Interviewer: The target is profilin, with this sequence: MSGWDAWNAHVLAIKDIQGGGIFTLEGATCAQSGLTVTAPEIKAIVSGLSGAGMSSLTIGGKKFMLLRTDGDSLQARAGPAPACVFKTKTLLLVAVGKDGATAEVLSVGLGKVAEMLTQQNL

The starting minibinder is: SNEKSREALIAGPIESFSKKQAREFLKTLFRKGVISKKQLRMFERLVKIKDTPEGKKKIEKLINQ

A model of the two together, with the target as the first chain:
């Protein structure tokens, strides 16, 4: 088991999560479980966080509508399923909730993992 | 120490990535000031041999340090 599986376990422990992953900004997978996110999807999200005009994003082949972003994080939704993304200086963290999961619980949980990685200078 | 922990975290992706992906990640780490030039050279040497028995053993030692 890689050390990234242990880090991703923090993401997977968020209440009502469907899946989560940790990726490089170039789209390589450090770990993911319950998701099938691809490198092009990660690169598109990283680019969209930096740019204007992103209204939707694709996570694991599924379209999510963007609800909110501050340039380093976002909240999105595909019907009843929330999604959240956090970007550190070297990594992108992605979480998708089960149908009916609470978006704030997902985003607070993922943000804590992102902060832990930032404290590691990642 | 935190430095050993960070090196172990970096060694994990290098083990699982393709050589191209590992090199891209290392460039980002260096550009962002996460690793030194000396560390970059060390990891790049490991990437070159990562698919050999010797390389796998060296990477595993870093992961478990």
């Amino acid at each position: 088991m890689s050390g990234w599986d242990a880090w991703n376990a923090h993401v997977l422990a968020i209440k009502d999560i469907q899946g989560g992953g940790i990726f490089t900004l170039e789209g390589a997978t450090c770990a993911q479980s319950g998701l099938t996110v691809t490198a092009p999807e990660i690169k598109a999200i990283v680019s969209g966080l930096s740019g204007a005009g992103m209204s939707s994003l694709t996570i694991g082949g599924k379209k999510f509508m963007l609800l909110r972003t501050d340039g380093d994080s976002l909240q999105a939704r595909a019907g009843p399923a929330p999604a959240c993304v956090f970007k550190t200086k070297t990594l992108l963290l992605v979480a998708v909730g089960k149908d009916g999961a609470t978006a704030e619980v997902l985003s607070v949980g993922l943000g804590k993992v992102a902060e832990m990685l930032t404290q590691q200078n990642l | 120490s935190n430095e050993k922990s960070r090196e172990a975290l970096i060694a994990g992706p290098i083990e699982s990535f393709s050589k191209k992906q590992a090199r891209e990640f290392l460039k980002t780490l260096f550009r962002k000031g996460v690793i030194s030039k000396k560390q970059l050279r060390m990891f790049e040497r490991l990437v070159k041999i990562k698919d050999t028995p010797e390389g796998k053993k060296k990477i595993e030692k870093l992961i478990n340090q």

Designer: All the structures and outcomes here are computed predictions, with no experimental check behind them.

Interviewer: What is the expected binding outcome of S16N?

Designer: Probably improved binding, so this variant becomes the current lead. Ser16, in the binder's first helix, only grazes the target's Thr29, and asparagine makes no lasting contact at all. Elsewhere, binder Leu9 gains a contact with target Gln120. The benefit may be indirect, since the new side chain's own contacts don't explain it.

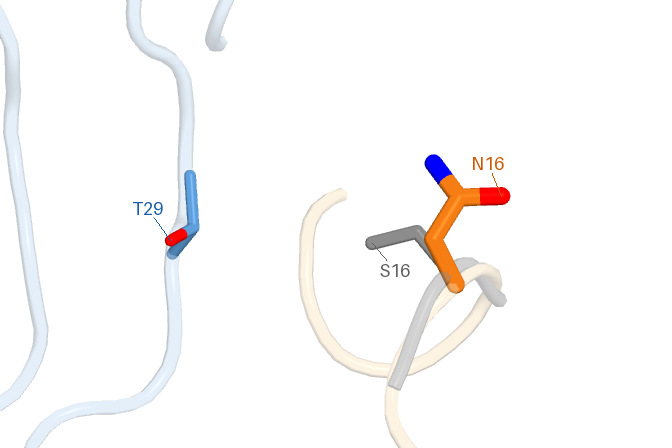
S16N beside the target's Thr29, with the old side chain gray, the new one orange and target residues blue. Throughout, dashed lines are the polar contacts of just the one model drawn; the text goes by what most predictions agree on, which may be fewer bonds.

Interviewer: Does S5E leave the predicted affinity intact?

Designer: No, it drops sharply. Ser5, also in the first helix, has no consistent contact with profilin, while glutamate just reaches the target's Gln120. Next door, binder Arg6 loses its hydrogen bond to the Gln120 backbone. The new negative charge may draw the arginine away from its partner.

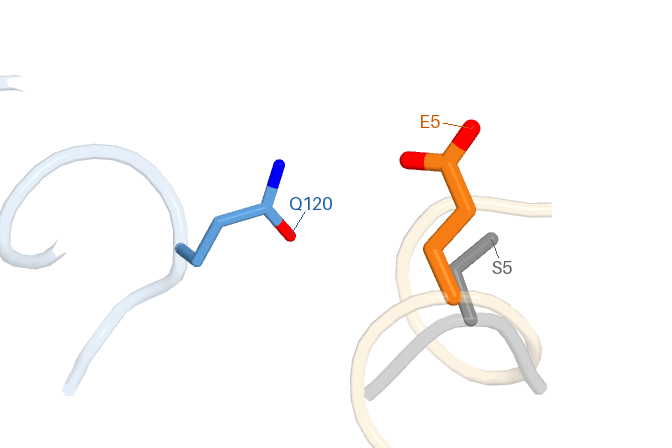
S5E with the target's Gln120.

Interviewer: What is the modelled net effect when the current lead takes P13M?

Designer: A large net loss in binding. Methionine lies against the target's Trp4 and Cys30, just as this first-helix proline does. But binder Leu9 loses touch with target Gln120, and binder Lys32 with target Thr90. My inference is that the longer side chain needs more room than it has and shifts the binder.

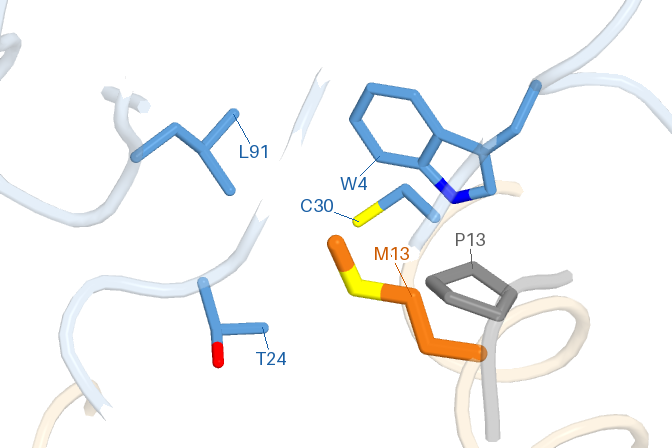
P13M among the target's Trp4, Thr24, Cys30 and Leu91.

Interviewer: Which direction does predicted binding move with Q21V?

Designer: Steeply downward. Gln21, in the binder's second helix, rests against the target's Ala28, which the shorter valine hardly reaches. Binder Phe17 also loses target Cys30, and binder Phe25 loses target Leu91. Valine branches close to the backbone and is less comfortable in a helix, so it may unsettle both aromatic neighbours.

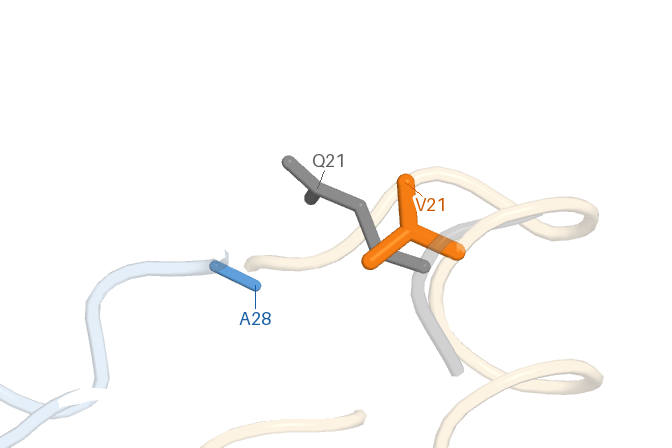
Q21V with the target's Ala28.

Interviewer: Rate R6N as positive, negative or null for predicted affinity.

Designer: Strongly negative, most likely. Arg6 in the first helix hydrogen-bonds to the backbone of the target's Gln120, yet so does asparagine, so the contacts don't account for the drop. Arginine's length, charge or greater liking for helices could matter.

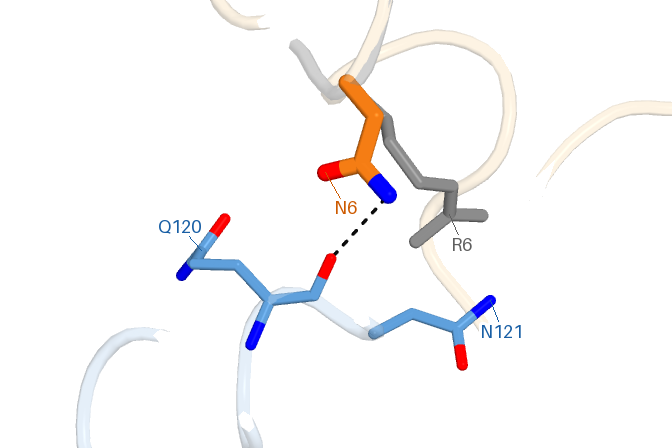
R6N near the target's Gln120 and Asn121.

Interviewer: Does F17E make this a better binder in the predictions?

Designer: No, a far worse one. Phe17 sits in the loop between the first two helices and lays its ring against the target's Thr24, Ala28 and Cys30. With glutamate, the binder can't be placed reliably, so there are no new contacts to trust. A charged group is probably a poor substitute on a patch that accommodates a nonpolar ring.

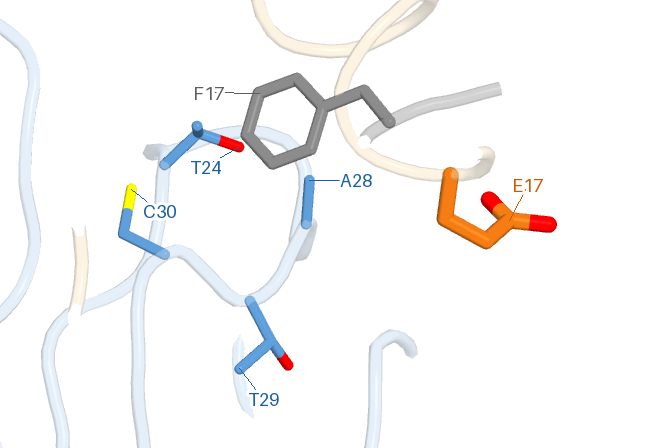
F17E, laid onto the earlier design's pose, with the target's Thr24, Ala28, Thr29 and Cys30.

Interviewer: What binding outcome is expected from E24R?

Designer: Probably diminished binding. Glu24, in the second helix, lies against the target's Glu26, so a positive charge might seem a natural fit. But the arginine ends up near the target's Lys43, which is also positive. Repulsion between them is a plausible cause.

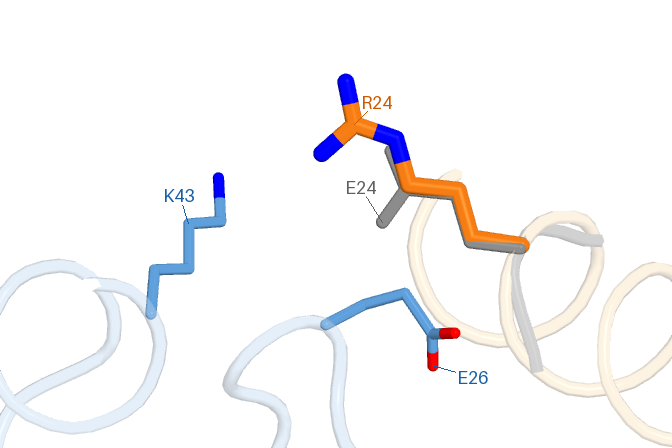
E24R with the target's Glu26 and Lys43.

Interviewer: Is the computed affinity preserved with T28V?

Designer: No, it falls a long way. Thr28, in the second helix, hydrogen-bonds to the target's Glu26 and nestles against its Thr90. Valine has nearly the same shape and keeps the Thr90 contact, but it has no hydroxyl to make the bond. Binder Glu24 now sits close to the similarly charged Glu26, and binder Phe17 loses target Cys30. I infer that the hydroxyl helps hold this region in place.

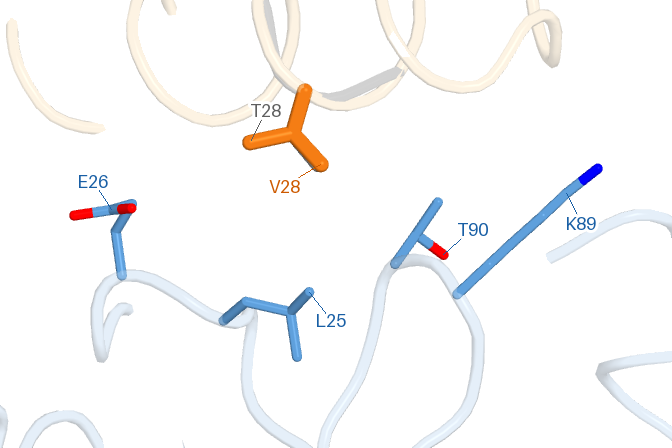
T28V among the target's Leu25, Glu26, Lys89 and Thr90.

Interviewer: What net effect is predicted for the G12Q variant?

Designer: A net loss in binding. Gly12, in the first helix, only brushes the target's Trp4, whereas glutamine hydrogen-bonds to the backbone of the target's Gly3 and Trp4. Meanwhile, binder Leu9 loses target Gln120 and binder Phe17 loses target Cys30. The new bonds seem to come at the expense of the fit elsewhere.

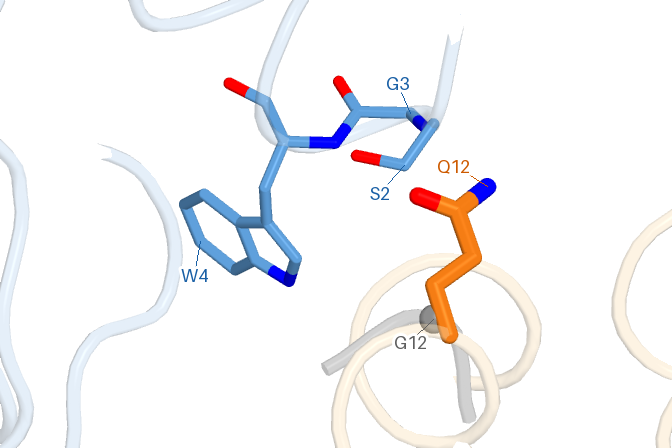
G12Q with the target's Ser2, Gly3 and Trp4.

Interviewer: Which way does modelled binding go with Q21R?

Designer: Far downward. Glutamine rests on the target's Ala28, but with arginine the position of the whole binder becomes uncertain, leaving no contacts to explain the result. Taken with valine, this suggests that the site prefers a neutral side chain of about glutamine's reach.

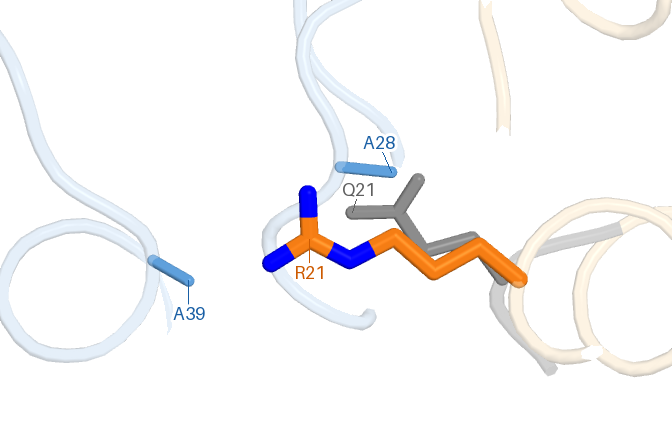
Q21R near the target's Ala28 and Ala39.

Interviewer: Would you rate P13A positive, negative or null for expected affinity?

Designer: Positive, most likely, and this variant becomes the current lead, carrying S16N with it. Proline contacts the target's Trp4 and Cys30, while alanine only skims Trp4. Binder Leu9 gains target Gly3 and gives up target Gln120. Alanine suits a helix better than proline and takes less room than methionine, which may let the helix settle. Leu9 parts from Gln120 with both replacements, so that loss alone can't explain methionine's result.

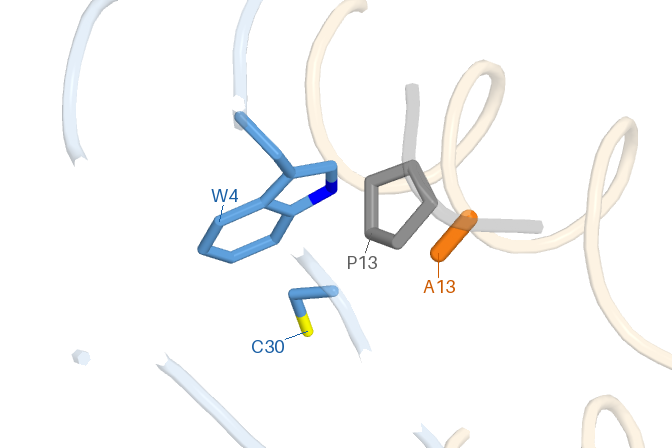
P13A with the target's Trp4 and Cys30.

Interviewer: Is L9V predicted to make a better binder?

Designer: No, a much worse one. Leu9, in the first helix, fits against the target's Gly3, Trp4 and Trp7, and its backbone hydrogen-bonds to Trp4. Valine keeps the bond and the Trp4 contact but loses Gly3 and Trp7. Binder Phe17 also loses target Thr29, and binder Thr28 loses target Thr90. Valine is apparently too short to fill the site.

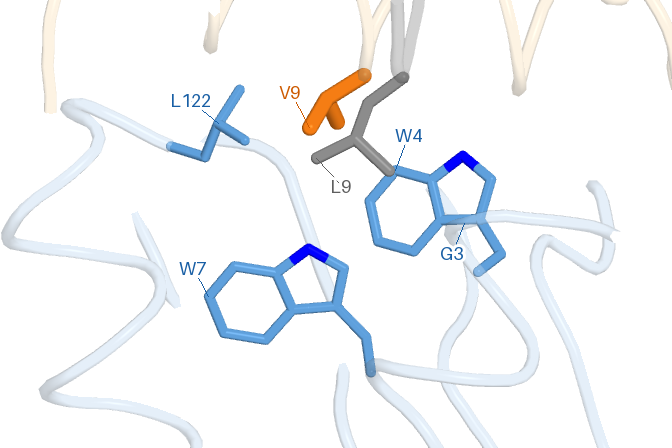
L9V among the target's Gly3, Trp4, Trp7 and Leu122.

Interviewer: What is the expected outcome for binding with G33Y?

Designer: Probably unchanged binding, so the current lead keeps its glycine. Gly33, in the loop after the second helix, makes glancing contact with the target's Asn121. Tyrosine forms a hydrogen bond to Asn121, but through its backbone. The ring itself seems to find nothing useful to do.

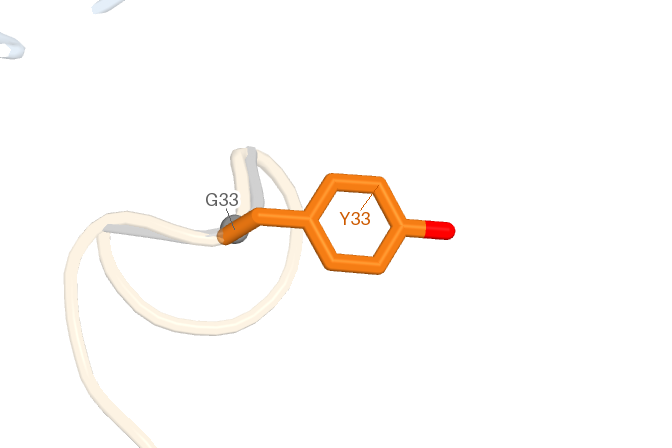
G33Y, with no target residue close enough to be drawn.

Interviewer: Does the modelled affinity stay intact with F17W?

Designer: No, it drops. Tryptophan covers the same target residues as phenylalanine does in the current lead, Thr24, Ala28, Thr29 and Cys30, and adds a hydrogen bond to the Thr29 backbone. Those contacts don't explain a loss. Perhaps the larger ring fits less comfortably.

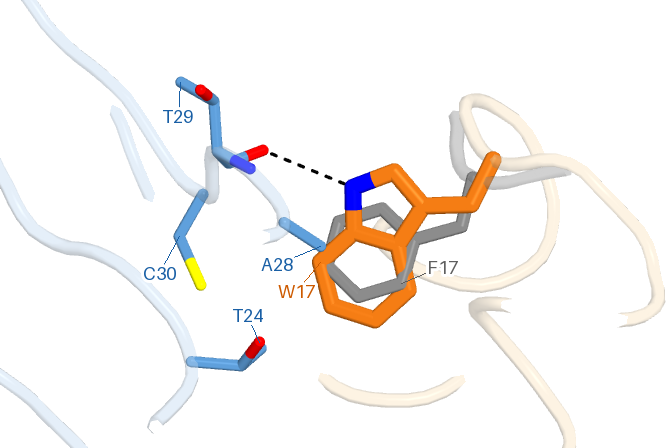
F17W against the target's Thr24, Ala28, Thr29 and Cys30.

Interviewer: What is the computed net effect of giving the current lead L9Y?

Designer: A large net loss in binding. Tyrosine keeps the backbone hydrogen bond to the target's Trp4 and still meets Trp4 and Trp7, but loses Gly3. With both the smaller valine and the larger tyrosine faring badly, I infer that the site needs something close to leucine's size and shape.

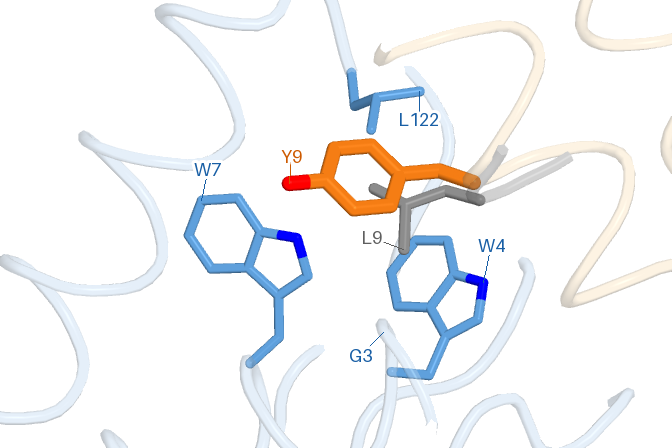
L9Y among the target's Gly3, Trp4, Trp7 and Leu122.

Interviewer: Where does predicted binding move with E24A?

Designer: Nowhere; it stays about flat, and the current lead stands. Alanine touches the target's Glu26 as glutamate does. Neither the negative charge nor the longer side chain appears to be needed here.

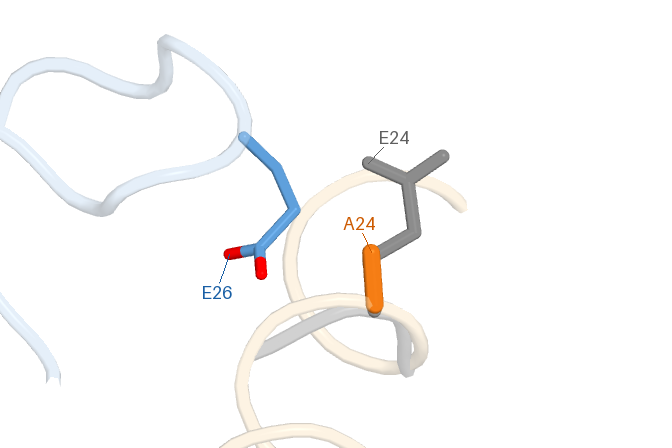
E24A with the target's Glu26.

Interviewer: Rate E24N for computed affinity: positive, negative or null?

Designer: Null, most likely, so glutamate stays. Asparagine makes only faint contact with the target's Glu26, at no evident cost. The position seems tolerant, which fits the idea that arginine's trouble comes from bringing a positive charge near the target's Lys43.

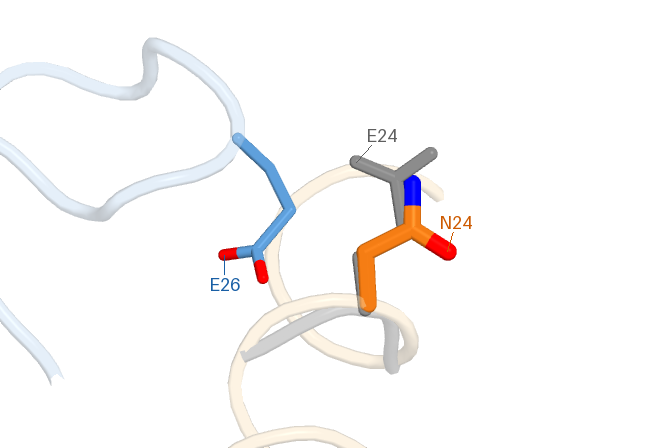
E24N with the target's Glu26.

Interviewer: Does S5M improve the binder, according to the predictions?

Designer: No, it's hardly different, and it isn't carried forward. Serine in the current lead just brushes the target's Gln120, and methionine makes fuller contact to no apparent benefit. Since a long neutral side chain is accepted, glutamate's problem here is more likely charge than size.

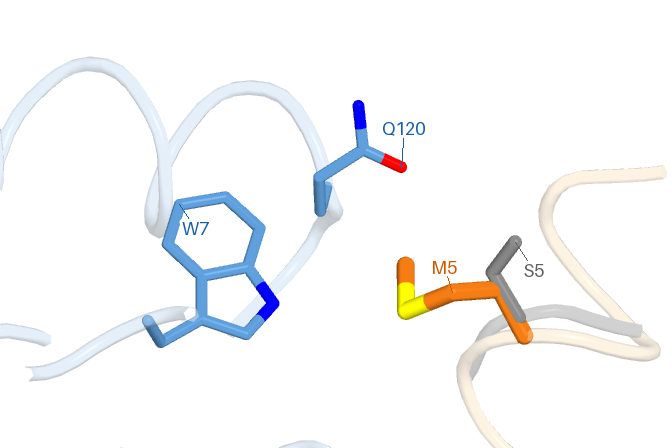
S5M near the target's Trp7 and Gln120.

Interviewer: What binding outcome do you expect from F17Y?

Designer: Probably greatly diminished binding. Tyrosine adds only a hydroxyl to the ring that covers the target's Thr24, Ala28, Thr29 and Cys30, yet the binder no longer has a dependable placement. There are no contacts to show why. The site may lack room or a partner for a polar tip, which would also fit glutamate's result.

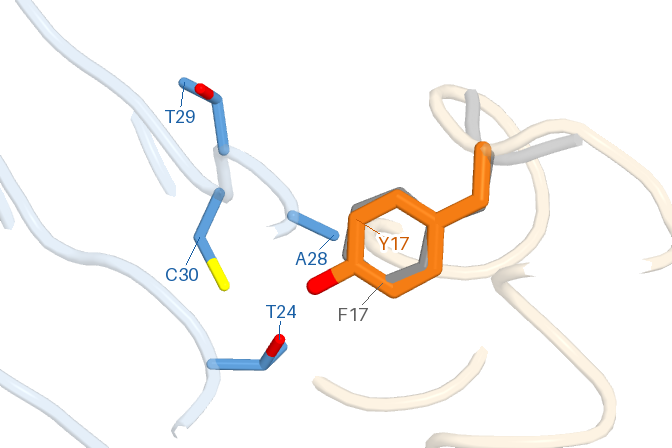
F17Y with the target's Thr24, Ala28, Thr29 and Cys30.

Interviewer: Which design comes out best overall?

Designer: The one carrying S16N and P13A. It is predicted to bind far better than the starting design, and its interface is modelled with confidence.

Its sequence is: SNEKSREALIAGAIENFSKKQAREFLKTLFRKGVISKKQLRMFERLVKIKDTPEGKKKIEKLINQ

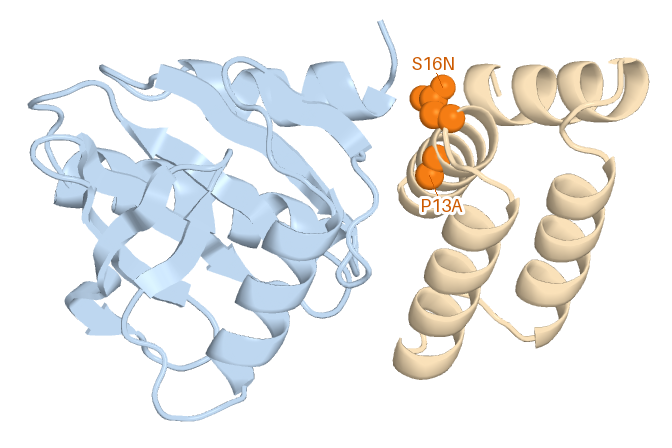
The whole final complex, with profilin pale blue, the binder pale orange and the side chains that differ from the start as orange spheres.

Interviewer: What does profilin want from a binder?

Designer: The predictions favor closely fitted nonpolar side chains at binder positions 9 and 17. Leucine at 9 sits against the target's Gly3, Trp4 and Trp7, and phenylalanine at 17 covers the target's Thr24, Ala28, Thr29 and Cys30. Every replacement tried at either position fares worse.

Around these, they favor arginine at 6 for the backbone of target Gln120, glutamine at 21 against target Ala28, and threonine at 28, whose hydroxyl can bond to target Glu26. Binder Phe25, Leu29, Lys32 and Val34 complete the interface, along the target's Thr24, Lys89, Thr90, Leu91 and Asn121, though their importance is untested.

In the binder, small residues are preferred at 12 and 13, glycine and alanine respectively, and asparagine beats serine at 16 without a lasting contact of its own. Positions 5, 24 and 33 allow some variation, but avoid glutamate at 5 and arginine at 24. An added hydrogen bond is not enough to justify a replacement: on this surface, the predictions favor preserving the fit of the main nonpolar side chains.